# Minibinder variants against a heme NO-binding protein

The target is a heme NO-binding protein from Alphaproteobacteria.

Target sequence: MHGLINRAIQNFLRDTYGGSLWVGVVRHAALDFDTFEPMLSYDPALTDRVIGAATALLSRPRETLLEDLGTYLVSHPNVEALRRLLRFGGIGFADFLHSLEELPGRGRLAVPDLDLPALDLSETGPDSFCLRCRSVLPGAGHVMVGLLRAMADDYGALVLLDHEGEEDGAEIIAIRLLARDFAEGRRFDLALARGA

Starting binder: SNRRRKLTEEEFEEGRRFFRSLAREGREYDKPALVEFARAYERLLEAKWAAGEATPEILKAARAQGRSFAKRFLVLPGRIRR

Structure prediction before any mutation:
């Protein structure tokens, strides 16, 4: 697992739940360090132990914690680089969805060996989509649910998201676009914040 | 099946109260973006109800997005005190 991914998880936990939680996670996961280094690569099992420690200490379901991570990744000021990667998928939420398959490749141009999920979007109807998410991180589909929900808010779209489990090593997310454009001011914030 | 049915009046009112509560929070903490967001979702729900198109799926999606958006303004220290 790339150290930038682990650092993002560390920052999420510290920024959302406080420094005392992070100290507890370090101890509970039996880390022999207290800070992930962005330049290093780590065993993916270590990342899983960190998330497991956080779920135990917070008494929160893993799925809920991972959804909150997804929301954090597009909303929090401390993740500007990742937010720039996600910044622009077109005029509306549907255009953003169609851009998702290219995002991992764009991320790897900036940071080679970045462990971004492989994403495959298929259209199952005029307002229905299926996102297949393949990652070395178990439950990465829940991160995508949280991310997509936050992006739908920013586009002023209403979306129904259902995590439908795993098939052939990919997590399946059913996406239904229930309203395209009910709150226009949120898309404006996304475009202007980056264009200035 | 349940997902295609219309909301009951009680379910609709619960949805309205949820967004009215978010708007109240936005005013209390001086977060005009949260107030605007909550009002937009309340108007969407009311429009769907008046058209006979308010479904459990719409309410589920709207509440999930409302909770997600509210978290952007309620970045608090952890709640692990208990």
């Amino acid at each position: 697992m790339h150290g930038l991914i682990n650092r993002a998880i560390q920052n999420f936990l510290r920024d959302t739940y406080g420094g005392s939680l992070w100290v507890g996670v370090v101890r509970h996961a039996a880390l022999d360090f207290d800070t992930f280094e962005p330049m290093l690569s780590y065993d993916p099992a270590l990342t899983d132990r960190v998330i497991g420690a956080a779920t135990a200490l917070l008494s929160r379901p893993r799925e809920t914690l991972l959804e909150d991570l997804g929301t954090y990744l597009v909303s929090h000021p401390n993740v500007e680089a990742l937010r720039r990667l996600l910044r622009f998928g077109g005029i509306g939420f549907a255009d953003f969805l169609h851009s998702l398959e290219e995002l991992p490749g764009r991320g790897r141009l900036a940071v080679p060996d970045l462990d971004l999920p492989a994403l495959d979007l298929s259209e199952t109807g005029p307002d229905s989509f299926c996102l297949r998410c393949r990652s070395v991180l178990p439950g990465a589909g829940h991160v995508m649910v949280g991310l997509l929900r936050a992006m739908a808010d920013d586009y002023g779209a209403l979306v129904l998201l259902d995590h439908e489990g795993e098939e052939d090593g990919a997590e399946i997310i059913a996406i239904r676009l229930l309203a395209r454009d009910f709150a226009e001011g949120r898309r404006f914030d996304l475009a202007l914040a980056r264009g200035a | 099946s349940n997902r295609r049915r219309k909301l009951t009046e009680e379910e609709f009112e619960e949805g309205r109260r949820f967004f009215r509560s978010l708007a109240r929070e936005g005013r209390e903490y001086d977060k005009p973006a949260l107030v605007e967001f909550a009002r937009a979702y309340e108007r969407l729900l009311e429009a769907k109800w008046a058209a006979g198109e308010a479904t459990p799926e719409i309410l589920k999606a709207a509440r999930a997005q409302g909770r997600s958006f509210a978290k952007r303004f309620l970045v608090l220290p952890g709640r692990i005190r208990r």

All structures and binding outcomes here are computed by a model, not measured.

## The start and middle of binder helix 3

What happens when the binder's isoleucine 58 is mutated to leucine?

Prediction: The variant ranks lower, so the starting design remains the template, the best design so far and the basis for the next variant. Ile58 only grazes the target's Leu158 and Leu178, while leucine settles against Leu158 alone. These contacts do not readily explain the decline.

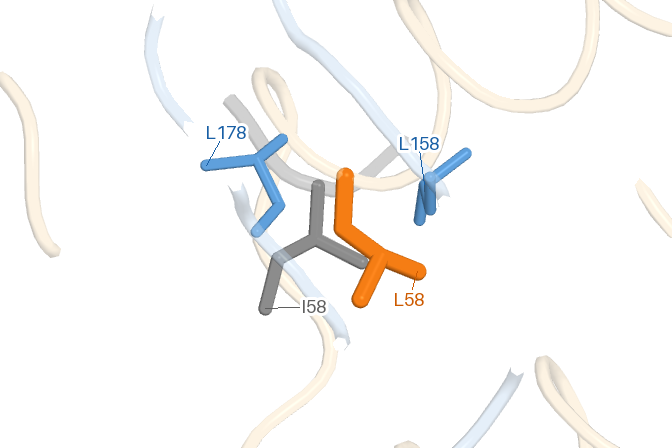
Isoleucine 58 to leucine, with the old side chain in gray, the new one in orange and target Leu158 and Leu178 in blue. Only one of the repeated predictions is pictured each time, with dashes for its possible hydrogen bonds; a bond that most other predictions lack is treated as absent in the text.

How does the binder fare with glutamate 57 to glutamine and alanine 62 to isoleucine?

Prediction: Predicted binding is much weaker, and neither mutation is kept. Gln57 still lies against target Leu160 but lacks the charge for the salt bridge to target Arg176. Ile62 presses on target Leu158, which alanine hardly reaches. The lost charge pair, the added bulk or both could be responsible.

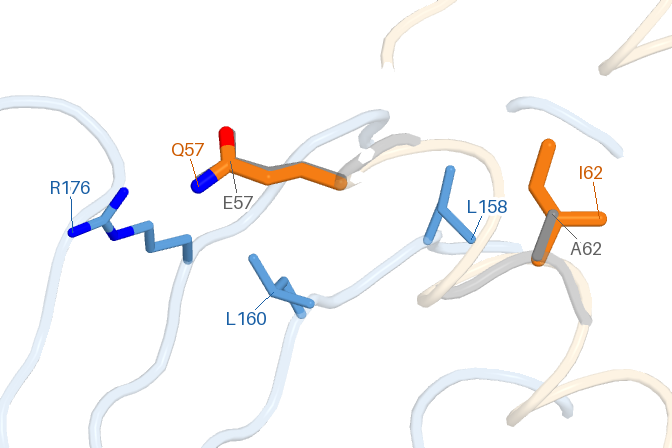
Glutamate 57 to glutamine and alanine 62 to isoleucine, with target Leu158, Leu160 and Arg176.

What follows from alanine 61 to glutamate together with phenylalanine 69 to lysine?

Prediction: The calculation strongly disfavors the pair, and the template stays. Binder Ala61 nestles against the target's Leu158 and Leu160, and binder Phe69 rests on target Asp153. The model cannot place the variant reliably, so its contacts are unknown. Burying a carboxylate among leucines is a plausible cost, though losing the aromatic ring may also matter.

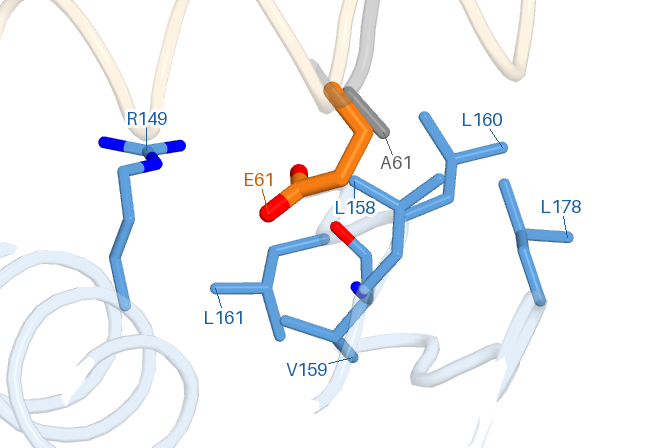
Alanine 61 to glutamate, with the variant laid onto the template's pose near target Arg149, Leu158 and Leu160.

## Binder helix 2 and the far end of helix 3

What does tyrosine 41 to leucine do in binder helix 2?

Prediction: This variant is predicted to bind more tightly and becomes the template. Leucine gives up tyrosine's hydrogen bond to target Asp153 but keeps the nonpolar contact with target Phe182. Binder Ser68 now hydrogen-bonds to that aspartate, and binder Phe37 also reaches Phe182. The smaller side chain may let its neighbors fit better.

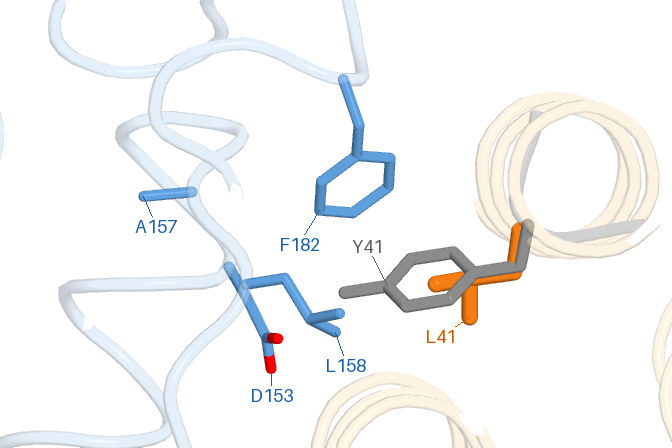
Tyrosine 41 to leucine, with target Asp153, Ala157, Leu158 and Phe182.

How do lysine 71 to histidine and valine 75 to serine, late in helix 3, affect the binder?

Prediction: By the model, it is less likely to bind, so both are dropped. Lys71 forms a salt bridge with target Asp68, whereas histidine finds no lasting partner. Neither valine nor serine at 75 holds a contact. Elsewhere, binder Phe69 leaves target Arg186, and binder Arg72 loses its hydrogen bond to the backbone of target Ala150. Giving up contacts with nothing in return probably explains the result.

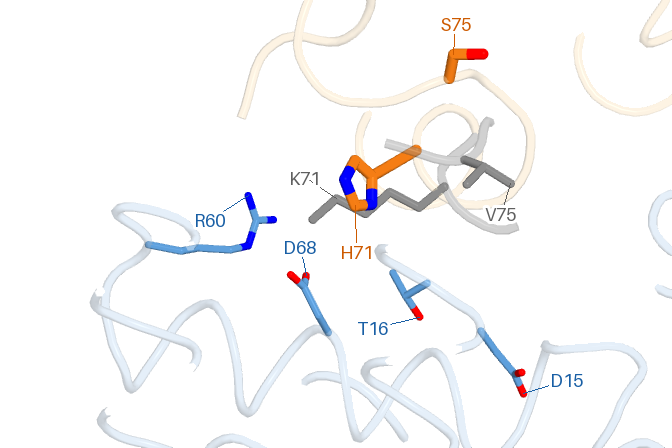
Lysine 71 to histidine and valine 75 to serine, with target Asp15, Thr16, Arg60 and Asp68.

What about lysine 71 to phenylalanine with phenylalanine 73 to alanine, in the same stretch?

Prediction: The pair ranks higher, and both mutations enter the template. Phe71 trades the salt bridge for packing against the target's Thr16, Asp68 and Thr71, where threonine methyl groups may suit a ring. Phe73 has no stable contact, and Ala73 just brushes target Leu190. The binder also shifts, bringing its Arg72 onto target Thr71 and its Leu76 onto target Tyr72. Either mutation could drive the gain.

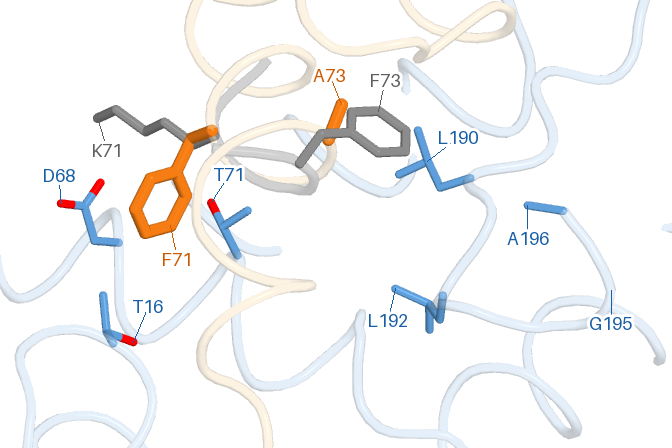
Lysine 71 to phenylalanine and phenylalanine 73 to alanine, with target Thr16, Asp68, Thr71 and Leu190.

Where does the binder rank with arginine 43 to tyrosine in helix 2 and phenylalanine 71 to aspartate in helix 3?

Prediction: It ranks far below the template, which is retained. Tyr43 removes a positive charge near target Arg186 but gains no steady partner. Asp71 loses the ring's packing and may be repelled by target Asp68. Binder Arg72 also loses its hydrogen bond to target Ala150, and binder Leu76 parts from target Tyr72. Position 71 seems the likelier cause, although it is not tested alone.

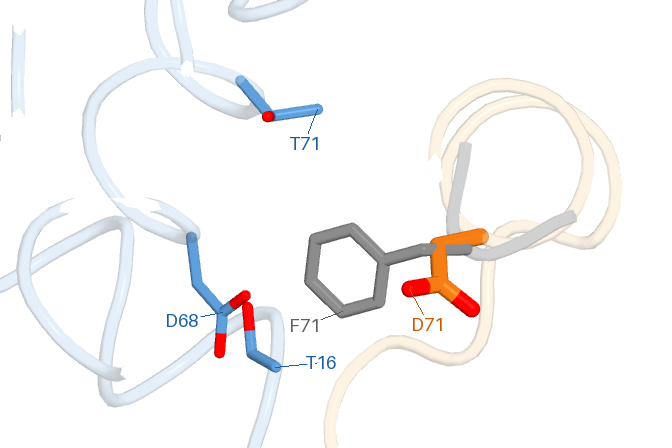
Phenylalanine 71 to aspartate, with target Thr16, Asp68 and Thr71.

## The center of the interface and the binder's tail

What is the effect of alanine 40 to valine in binder helix 2, combined with alanine 61 to methionine in helix 3?

Prediction: Binding is expected to be far weaker, and the pair is set aside. In the template, Ala40 touches target Phe182 and Ala61 meets the target's Leu158 and Leu160. No dependable bound arrangement emerges for the variant. Both replacements are nonpolar but larger, which suggests too little room at one or both sites.

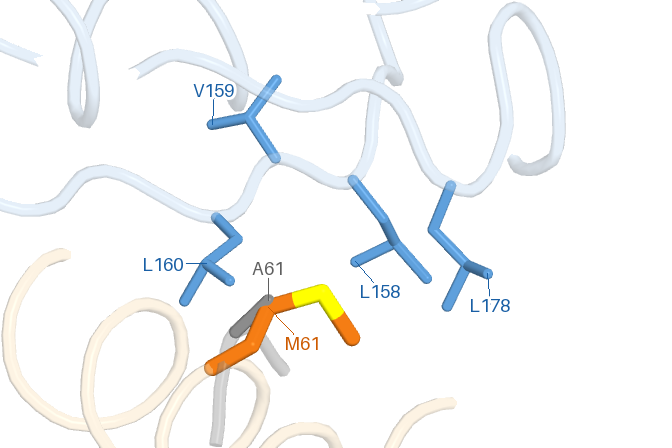
Alanine 61 to methionine, with target Leu158, Val159, Leu160 and Leu178.

How does the model respond to isoleucine 80 to alanine in the binder's tail?

Prediction: The ranking is essentially unchanged, and the template keeps Ile80. Neither side chain stays in touch with the target, so trimming this one presumably removes little from the interface.

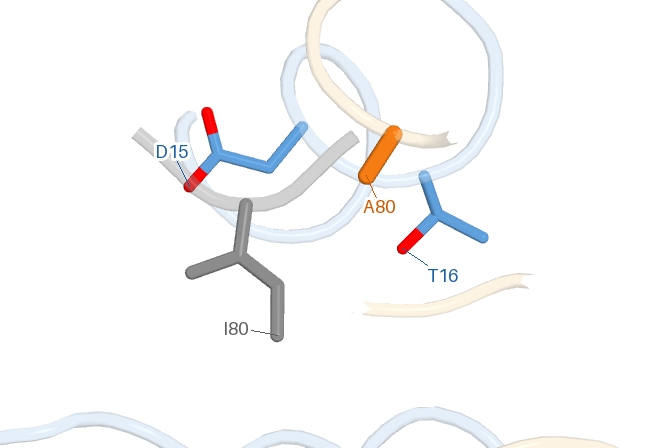
Isoleucine 80 to alanine, with the old binder laid onto the new pose near target Asp15 and Thr16.

What comes of glutamine 65 to tryptophan, midway along binder helix 3?

Prediction: The variant is much less likely to bind, by the model, and Gln65 stays. Glutamine fits among the target's Arg149, Asp153 and Leu158, hydrogen-bonding to Asp153 and to the target backbone at Ala157 and Val159. With tryptophan, the binder's placement is uncertain. An amide both donates and accepts hydrogen bonds, and a bulky indole that only donates probably cannot replace it.

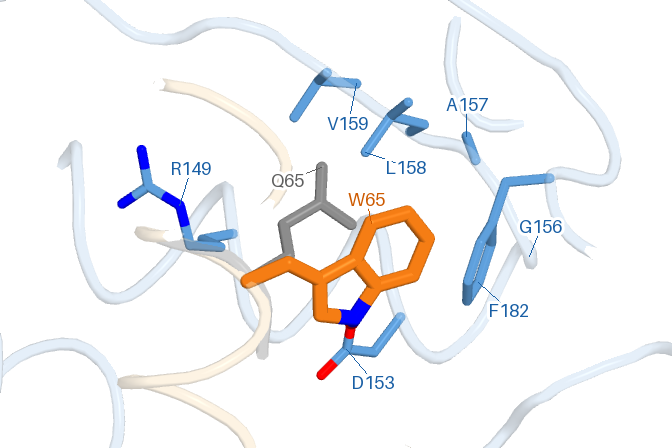
Glutamine 65 to tryptophan, with target Arg149, Asp153, Ala157, Leu158 and Val159.

How do lysine 60 to glutamate and serine 68 to threonine fare in the same helix?

Prediction: Predicted binding is stronger, and both are carried forward. Thr68 keeps serine's contact with target Arg149 and adds target Ala150, perhaps through its extra methyl group. Glu60 still touches target Leu160 but turns a salt bridge with target Asp162 into a meeting of like charges. Elsewhere, binder Phe69 gains a backbone hydrogen bond to target Asp153, binder Pro77 meets target His76, and binder Arg4 nears the similarly charged target Arg176. Better packing may outweigh the repulsions, but neither mutation can be credited alone.

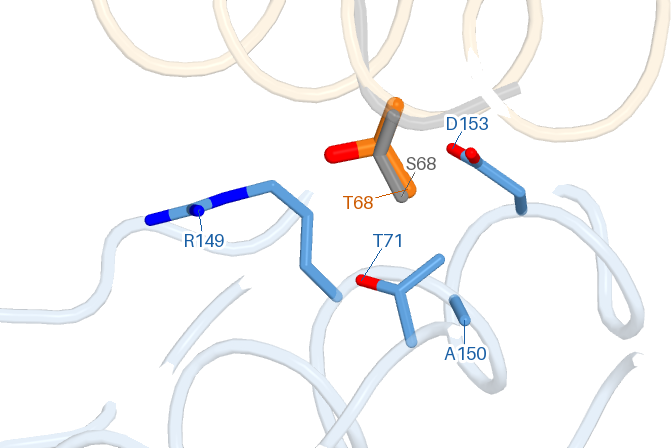
Serine 68 to threonine, with target Thr71, Arg149, Ala150 and Asp153.

What if binder helix 2 takes phenylalanine 37 to histidine and leucine 44 to asparagine?

Prediction: The calculation has no clear preference, so the template stands. His37 preserves the ring contacts with the target's Asp153 and Phe182 and adds a hydrogen bond to the aspartate. Asn44 keeps target Phe182 but lets go of target Leu158. Binder Ile58 gains contact with target Leu178, while binder Phe69 loses its backbone hydrogen bond. These changes may cancel.

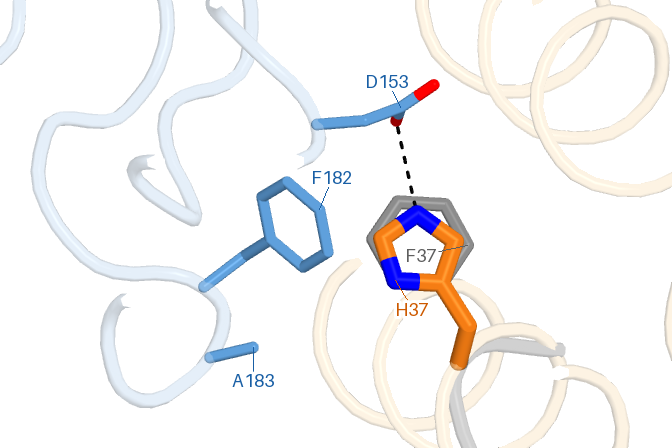
Phenylalanine 37 to histidine, with target Asp153, Phe182 and Ala183.

What does alanine 62 to tryptophan do in binder helix 3?

Prediction: The variant is predicted to bind far more weakly and is not kept. Tryptophan lies against target Leu158, which alanine only skims, and the binder moves. Its Phe37 and Phe69 reach target Phe188, and Phe69 also meets target Leu190. However, binder Ala40, Leu44 and Pro77 separate from target Phe182, Leu158 and His76, respectively. Bulk here may pry the binder out of position, which also fits the earlier Ile62 variant.

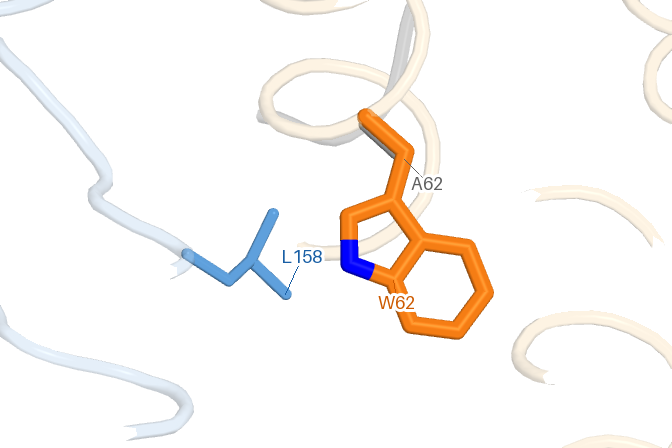
Alanine 62 to tryptophan, beside target Leu158.

How does the same helix respond to alanine 64 to serine plus glutamine 65 to asparagine?

Prediction: The calculation disfavors this pair, leaving the template as it is. Ser64 touches target Arg149 just as alanine does. Asn65 keeps the hydrogen bonds to the target's Asp153 and Ala157 but no longer reaches its Val159 backbone or Arg149. Binder Arg3 gains contact with target Leu160 as binder Glu57 loses it. The shorter amide is a likely cause, though serine may contribute.

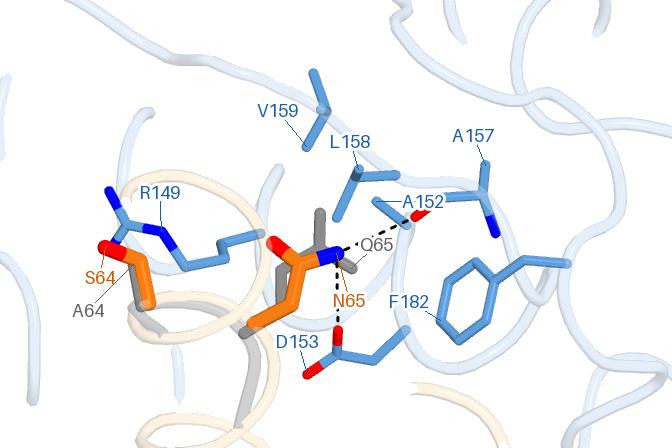
Glutamine 65 to asparagine and alanine 64 to serine, with target Arg149, Asp153, Ala157 and Val159.

What happens with proline 77 to glutamine in the binder's tail?

Prediction: Predicted binding is about the same, and Pro77 is retained. Proline rests against the target's Asp15 and His76, whereas glutamine hydrogen-bonds to the backbone of target Ser75 and touches target Leu190. Binder Glu36 gains a salt bridge to target Arg186, and binder Arg72 reaches Leu190. Binder Arg79 stops packing against target Ser75 but escapes the like charge of target Arg83. The tail seems able to adopt comparable arrangements.

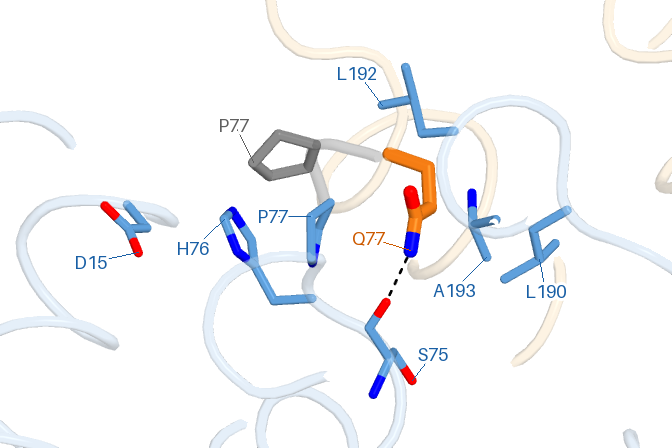
Proline 77 to glutamine, with target Asp15, Ser75, His76 and Leu190.

## The whole interface

The best design ranks far above the start. It carries tyrosine 41 to leucine, lysine 60 to glutamate, serine 68 to threonine, lysine 71 to phenylalanine and phenylalanine 73 to alanine.

Final binder: SNRRRKLTEEEFEEGRRFFRSLAREGREYDKPALVEFARALERLLEAKWAAGEATPEILEAARAQGRTFAFRALVLPGRIRR

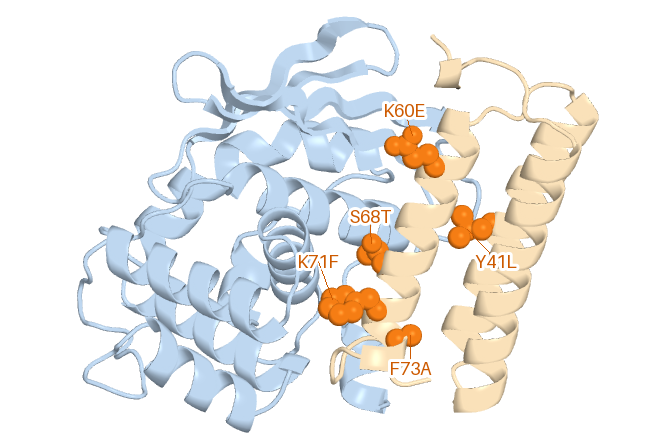
The final complex, with the target in pale blue, the binder in pale orange and side chains that differ from the start as orange spheres.

The predictions favor a binder anchored by Gln65, whose amide reaches the target's Asp153 and nearby backbone. Beside it, they favor alanine at binder positions 61 and 62, facing the target strand that carries Leu158. Helix 2 covers target Phe182 with Phe37, Ala40, Leu41 and Leu44. Leucine is preferred over tyrosine at 41, while histidine at 37 and asparagine at 44 are tolerated together.

Farther along helix 3, the favored binder sets Thr68 against target Arg149 and Ala150, and Phe71 against target Thr16 and Thr71, although each arrives with a second mutation. It also keeps salt bridges from its Glu57 to target Arg176 and from its Arg72 to target Asp154. Tail positions 77 and 80 appear more forgiving.

The calculations argue most directly against tryptophan at binder positions 62 and 65. With less certainty, the paired mutations argue against enlarging Ala61, shortening Gln65, neutralizing Glu57 or placing histidine or aspartate at 71.